The target was translation initiation factor IF-1: MSQNKDLERTGIVVESLPNIMFRVKLEPVSGQEEGEEILTYLSGKMRLHRIRVLVGDKVLLELEPYGGKARIIKRL

The starting binder was a nanobody, numbered sequentially along its chain: DVQLVESGGGVVQPGGSLRLSCVASGYSISTFIVGWYRQAPGKEREKVAHIYVGGITEYADSAKGRFTISRDESKNTVYLQMNSLRPEDTAAYYCRADDPDSDDSYWGQGTLVTVSS

Co-folded model of the target and the binder:
């Protein structure tokens, strides 16, 4: 049974993009997967609280189980 | 609420092309992250493509080079152009719109694509 933590990953912001989007390099998990770069966007909640994210920040991501979009939910 | 209506599915032979449409009502489609997902019988739903508010696109590996997502704001429509279709592309295709401000999501009812000889 997958836990909710399987849908949360951490990573480092490597590029800021227009429209509150960011490219994030995932921290690798145990296993074989290299830290891939994925496209993310800032959550509505973080925008409401005016939390800024910059290149180099460590962030918590919420992923979708179907390979869907990835959302930044916390600056670490 | 946003209502999404997909169309353009049908039966085609391998190598053929189809263009799917997702027409939105209620709000401008350009304010949403819009994606296409598909689900074949007995398989999990999977992402096919997204177009983000600013126009950046993203594709699943299975779609790269063959499918193109695009947006026509004047028709409030997002398209999926599918070329070089293969039998494994047979699935129900669903449009999804996500409001990045509220985190609400909306799904269409789907359109069936069958690729067979």
């Amino acid at each position: 049974m997958s836990q909710n933590k399987d849908l949360e990953r951490t990573g480092i912001v490597v590029e800021s993009l227009p429209n509150i989007m960011f490219r994030v390099k995932l921290e690798p998990v145990s296993g074989q997967e290299e830290g891939e770069e994925i496209l993310t966007y800032l959550s509505g909640k973080m925008r409401l609280h005016r939390i800024r994210v910059l290149v180099g920040d460590k962030v918590l991501l919420e992923l979708e189980p179907y390979g869907g979009k990835a959302r930044i939910i916390k600056r670490l | 609420d946003v209502q999404l209506v997909e169309s353009g599915g049908g039966v085609v032979q391998p190598g053929g092309s189809l263009r799917l449409s997702c027409v939105a009502s209620g709000y401008s489609i350009s304010t949403f992250i819009v994606g296409w997902y598909r689900q074949a019988p007995g398989k999990e739903r999977e992402k096919v493509a997204h177009i983000y508010v600013g126009g950046i696109t993203e594709y699943a590996d299975s779609a790269k080079g063959r499918f193109t997502i695009s947006r026509d704001e004047s028709k409030n429509t997002v398209y999926l152009q599918m070329n070089s279709l293969r039998p494994e592309d047979t699935a129900a295709y669903y449009c999804r719109a996500d409001d990045p401000d509220s985190d609400d999501s909306y799904w269409g009812q789907g359109t069936l694509v069958t690729v067979s000889s």

All structures and binding outcomes here are predictions from modelled interfaces, not measurements.

## Round 1: D103S

In the binder's CDR3 loop, D103S replaced an aspartate that lay against the target's Arg71 and formed a salt bridge with it. The variant was predicted to bind worse, so the starting design remained the current lead. It had no reliable placement on the target, plausibly because a short, neutral serine cannot supply the charge that paired with the arginine.

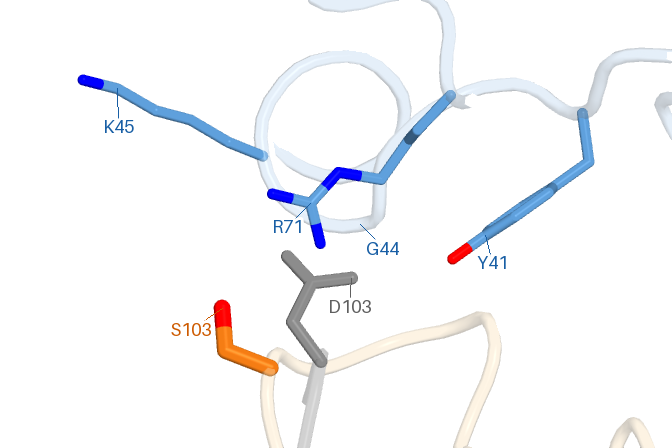
D103S overlaid on the earlier pose near target Arg71, with the old side chain gray, the new one orange and target residues blue. These views use one predicted model apiece and draw its polar contacts as dashes; the text counts only contacts that most of the models share.

## Round 2: V53W

V53W enlarged a CDR2 valine that had no steady contact with the target. Predicted engagement remained about level, and the replacement was not kept. The tryptophan reached the target's Asn19 and Tyr41 and hydrogen-bonded to the Asn19 backbone, while the binder's Ile33 lost contact with target Lys69. Gain and loss may have cancelled.

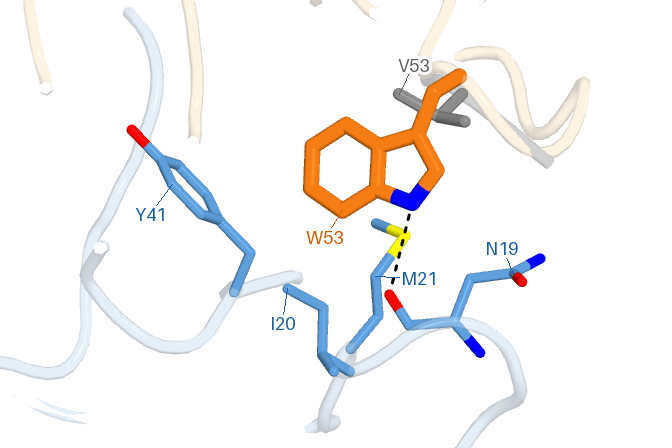
V53W beside target Asn19, Ile20, Met21 and Tyr41.

## Round 3: E58F, D98Y, D101Q

E58F changed a CDR2 glutamate resting on target Leu39, while D98Y and D101Q changed CDR3 aspartates paired with target Lys69 and Arg47, respectively. Computed binding was weaker, and the current lead stayed. The new contacts were uncertain. Giving up salt bridges was a plausible cost, though no single replacement could be blamed.

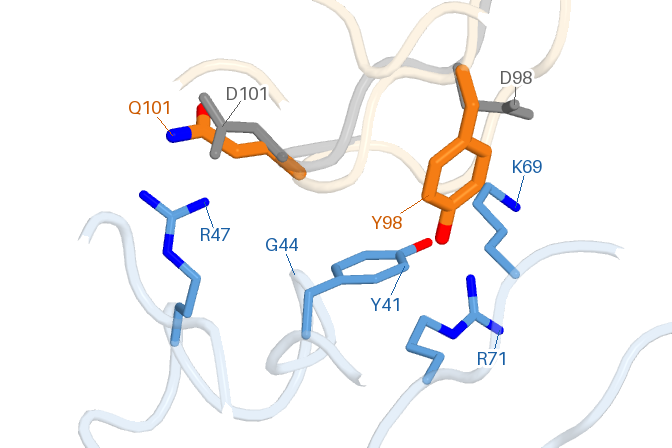
D98Y and D101Q overlaid on the earlier pose near target Tyr41, Arg47 and Lys69.

## Round 4: S105T

S105T added a methyl group to a CDR3 serine with no lasting target contact. The change seemed to do little for predicted binding and was set aside. Threonine found no steady partner either. In the binder's framework, Glu44 took over from Tyr37 and Arg45 against target Tyr66, apparently an even trade.

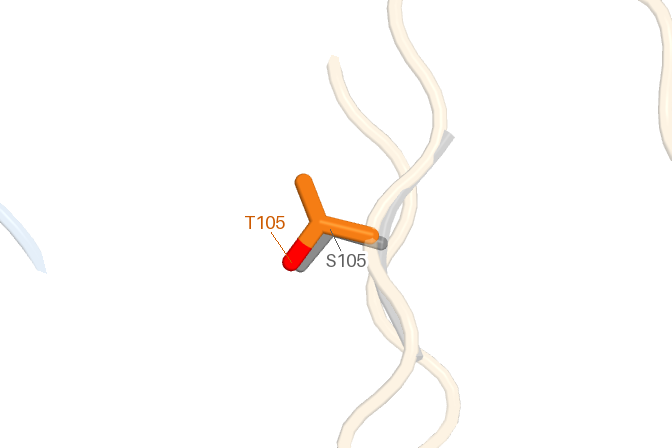
S105T, with no target residue close enough to be drawn.

## Round 5: Y52H, R96S, D103N

Y52H altered a CDR2 tyrosine lying on target Met21 and Leu39. In CDR3, R96S and D103N replaced the salt-bridge partners of target Glu64 and Arg71. In short, the prediction was worse binding, and none was kept. No dependable pose emerged. Lost charge pairing and a smaller, more polar ring on a hydrophobic patch could each have contributed.

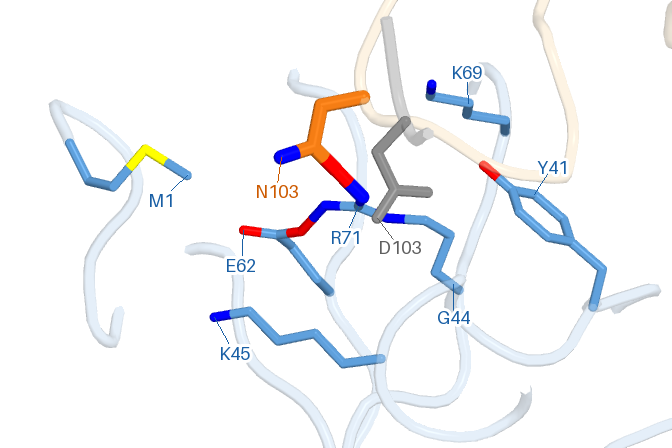
D103N near target Glu62, Lys69 and Arg71.

## Round 6: I33L

I33L moved the branch point of a CDR1 side chain that touched target Tyr41 and Lys69. This variant was expected to bind worse than the current lead and was dropped. It could not be placed with confidence, so contacts did not explain the result. Since the two isomers are similarly hydrophobic, fit among these particular neighbours may have mattered.

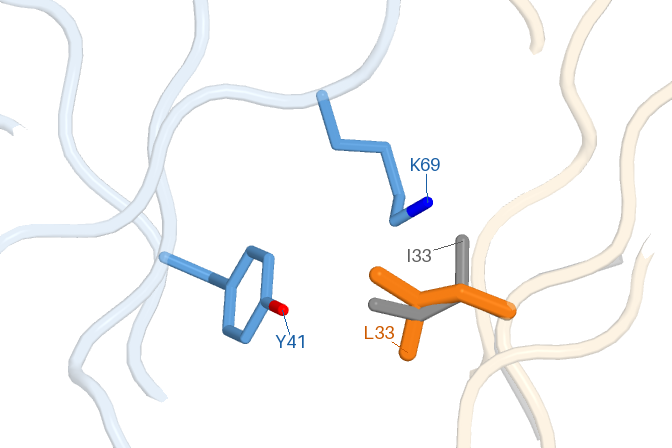
I33L beside target Tyr41 and Lys69.

## Round 7: V53W, D98N, S105T

V53W and S105T, both at positions without steady contacts, were combined with D98N. The binder's Asp98 had formed a salt bridge with target Lys69 but also sat near the negative target Glu64. Modelled engagement intensified, and the variant became the current lead, carrying all three replacements forward.

Trp53 lay against target Asn19, Met21 and Tyr41 and hydrogen-bonded to the Asn19 backbone. Asn98 still touched target Lys69, which now paired with the binder's Asp103, although that aspartate also came near target Glu62. The binder's Ile33 and Arg45 lost their contacts with target Lys69 and Tyr66, respectively.

A neutral amide at 98 may have eased repulsion from Glu64 while Asp103 took over the lysine. The other two replacements had made little difference separately, but D98N was never tried alone, so the credit belonged to the combination.

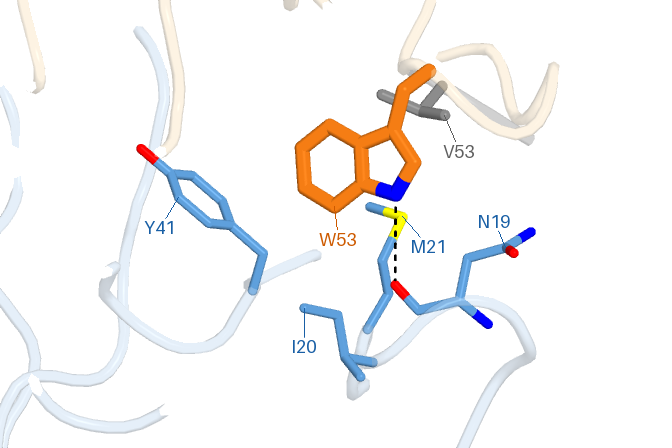
V53W among target Asn19, Ile20, Met21 and Tyr41.

## Round 8: I56L, P100V, D101Q

I56L changed a CDR2 residue touching target Leu17 and Met21, P100V a CDR3 proline against target Tyr41, and D101Q the partner of target Arg47. Computed binding was far weaker, leaving the current lead in place. The variant's position was unresolved. Proline restricts the backbone, so the loop may have lost its shape along with a salt bridge.

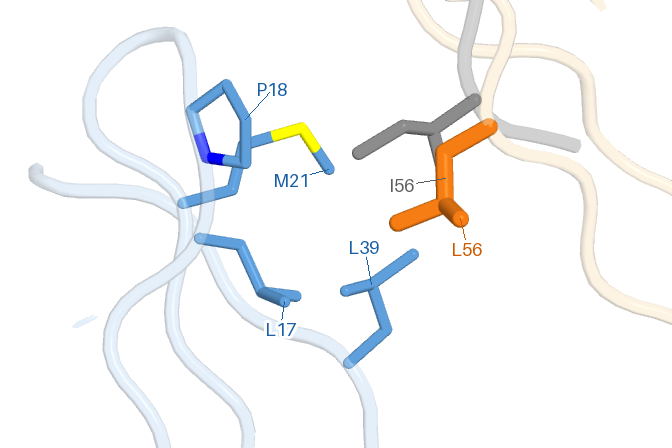
I56L near target Leu17, Met21 and Leu39.

## Round 9: H50Q

H50Q replaced a CDR2 histidine that sat against target Gly68 and Lys69. The change appeared neutral in the prediction and was not adopted. Glutamine hydrogen-bonded to the Gly68 backbone, as did the binder's Lys47. These polar contacts may simply have made up for the lost ring packing.

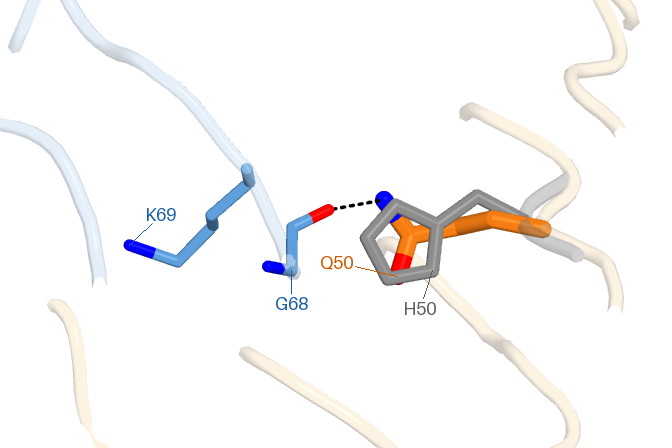
H50Q beside target Gly68 and Lys69.

## Round 10: I33R, H50E, I56K

I33R, H50E and I56K introduced charges where the binder's Ile33 had touched target Tyr41, its His50 had met Gly68 and Lys69, and its Ile56 had covered Leu17 and Met21. The prediction, briefly, was far worse binding, and the set was discarded. No trustworthy arrangement was found. Burying charged groups strips them of water, a likely penalty at these packing sites.

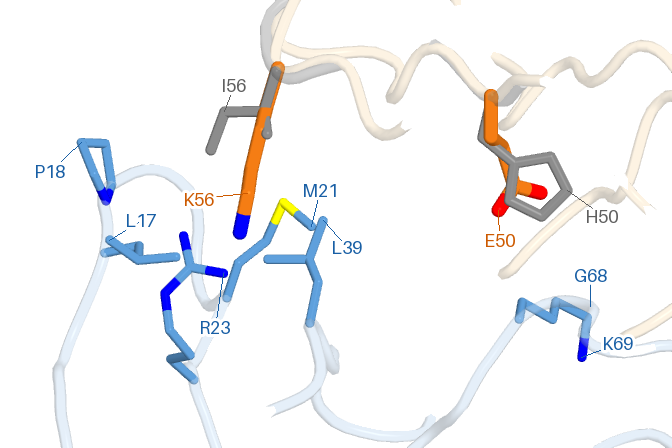
I56K and H50E overlaid on the earlier pose near target Leu17, Met21, Gly68 and Lys69.

## Round 11: D103V

D103V replaced the aspartate that now bridged both Lys69 and Arg71 of the target. The variant was predicted to bind far worse and was not kept. Its contacts could not be assigned, but a nonpolar valine offers nothing to two positive charges. As with serine, the missing carboxylate was the likely cause.

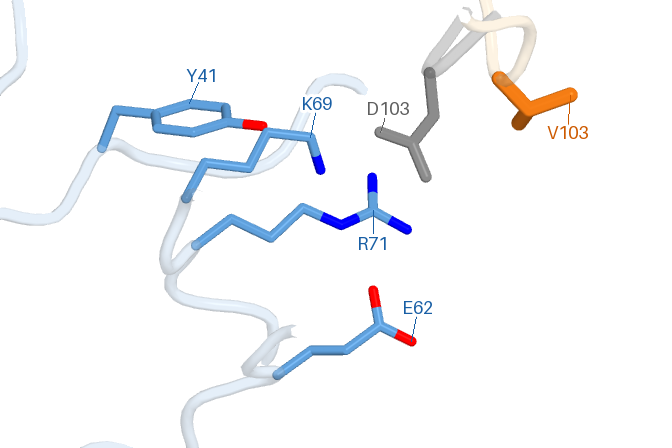
D103V overlaid on the earlier pose near target Glu62, Lys69 and Arg71.

## Round 12: W53M, G54R, P100L

W53M removed the ring lying on target Asn19, Met21 and Tyr41. G54R enlarged a CDR2 glycine that grazed Asn19, and P100L replaced the proline against Tyr41. Predicted engagement faded sharply, and the current lead stood. With no settled pose, lost aromatic packing, crowding at 54 and a looser CDR3 all remained possible reasons.

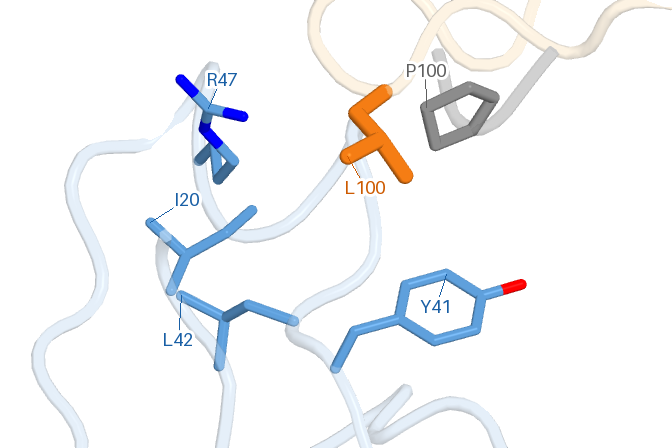
P100L near target Ile20, Tyr41, Leu42 and Arg47.

## Round 13: I33L

I33L was tried again, now in a binder whose Ile33 touched only target Tyr41. Computed binding was tighter, and this variant became the current lead. Leu33 settled against target Lys69, as did the binder's Arg96. The binder's Asn98 gained a hydrogen bond to target Tyr41, and its Pro100 regained a backbone hydrogen bond with target Gly44 that the starting design had made.

The same replacement had hurt in round 6, so its effect depended on the round 7 changes. Perhaps, with Trp53 covering Tyr41 and a neutral residue at 98, leucine could favor Lys69 and let CDR3 sit more closely.

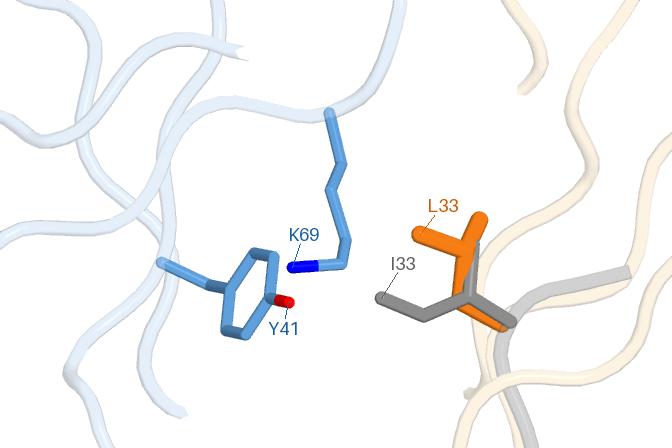
I33L with target Tyr41 and Lys69.

## Round 14: D103G

D103G removed the side chain that paired with target Lys69 and Arg71. The change seemed to hurt predicted binding badly and was rejected. No convincing placement remained. Glycine may have loosened the loop, but lost negative charge was the explanation that also fitted serine, valine and the set containing asparagine.

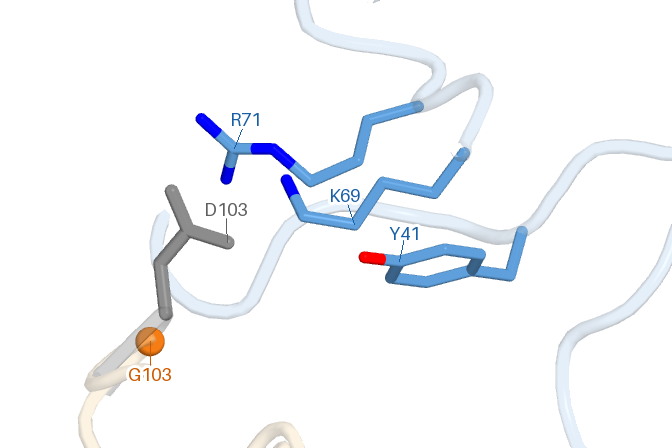
D103G overlaid on the earlier pose near target Tyr41, Lys69 and Arg71.

## Round 15: I56L

I56L altered an isoleucine that by now only brushed target Leu17, Met21 and Leu39. The upshot was essentially no predicted change, and Ile56 stayed. Leucine rested on Met21, suggesting that either aliphatic shape suited this patch. That pointed toward the CDR3 replacements as the trouble in round 8, although the current lead had since changed.

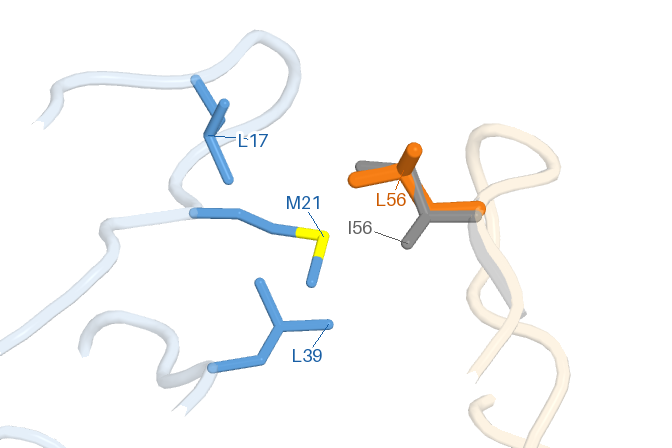
I56L beside target Leu17, Met21 and Leu39.

## Round 16: G54V, E58M, R96W

G54V changed the glycine skimming target Asn19, and E58M the glutamate on target Leu39. R96W replaced the arginine that paired with target Glu64 and leaned on target Lys69. The variant was expected to bind far worse and was dropped. Its pose was uncertain. Trading a salt bridge for a bulky ring could have been costly, as could adding a branched side chain at 54.

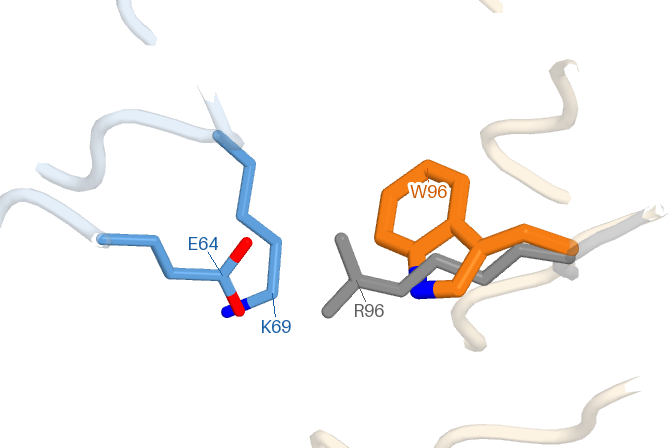
R96W overlaid on the earlier pose near target Glu64 and Lys69.

## Round 17: G54E

G54E put an acidic side chain on the glycine at the edge of target Asn19. Modelled engagement fell steeply, and the current lead was retained. No new contacts could be established. Every variant that replaced Gly54 fared much worse, whatever its charge, suggesting a need for glycine's small size or backbone freedom.

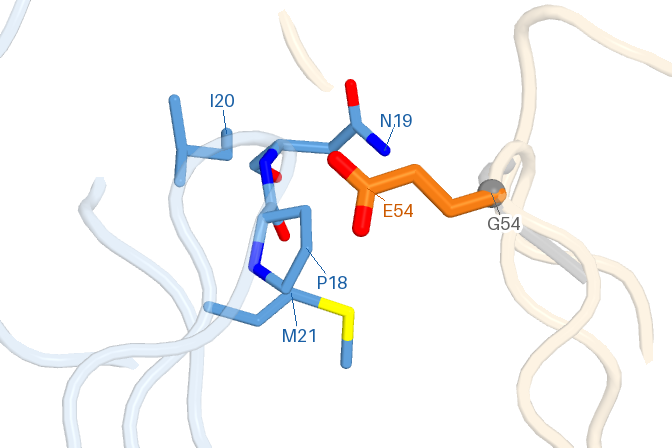
G54E overlaid on the earlier pose near target Pro18, Asn19, Ile20 and Met21.

## What the predictions favored

The best design came from round 13 and carried I33L, V53W, D98N and S105T. It was predicted to bind far better than the start, with moderate confidence in its modelled interface.

Its sequence was: DVQLVESGGGVVQPGGSLRLSCVASGYSISTFLVGWYRQAPGKEREKVAHIYWGGITEYADSAKGRFTISRDESKNTVYLQMNSLRPEDTAAYYCRANDPDSDDTYWGQGTLVTVSS

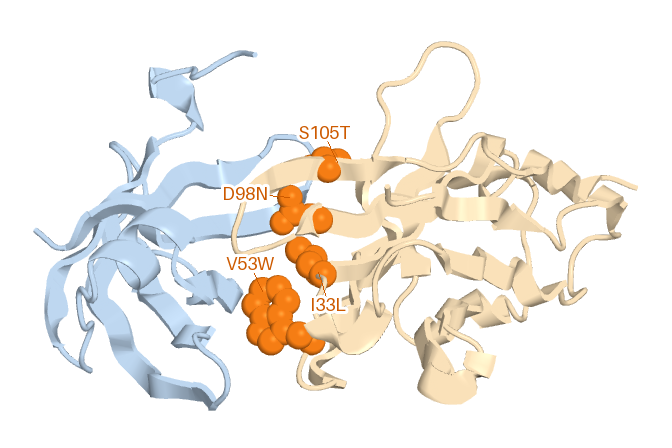
The final complex, with the target pale blue, the binder pale orange and side chains differing from the start as orange spheres.

The predictions favored a CDR3 that matched the target's charges. The clearest need was an acidic residue at binder position 103, facing target Lys69 and Arg71. The binder's Asp101 and Arg96 paired with target Arg47 and Glu64, though both were changed only in combinations. Neutral Asn98 suited the mixed charges nearby, and Pro100 met target Tyr41 and Gly44.

The target's patch around Asn19, Ile20, Met21, Leu39 and Tyr41 accommodated the binder's aromatic Tyr52 and Trp53, with Glu58 alongside and either isoleucine or leucine at 56. Leu33 was favored only alongside the round 7 replacements. The target's Tyr66 to Gly68 stretch was held by framework Tyr37, Glu44 and Lys47, with histidine or glutamine at binder position 50. The binder's Thr105 made no steady contact.

The predictions argued most directly against removing the binder's charge at 103 or adding a side chain at Gly54. Combined replacements also cautioned against disturbing Arg96, Pro100 or Asp101, and against placing charges at packing positions 33, 50 and 56.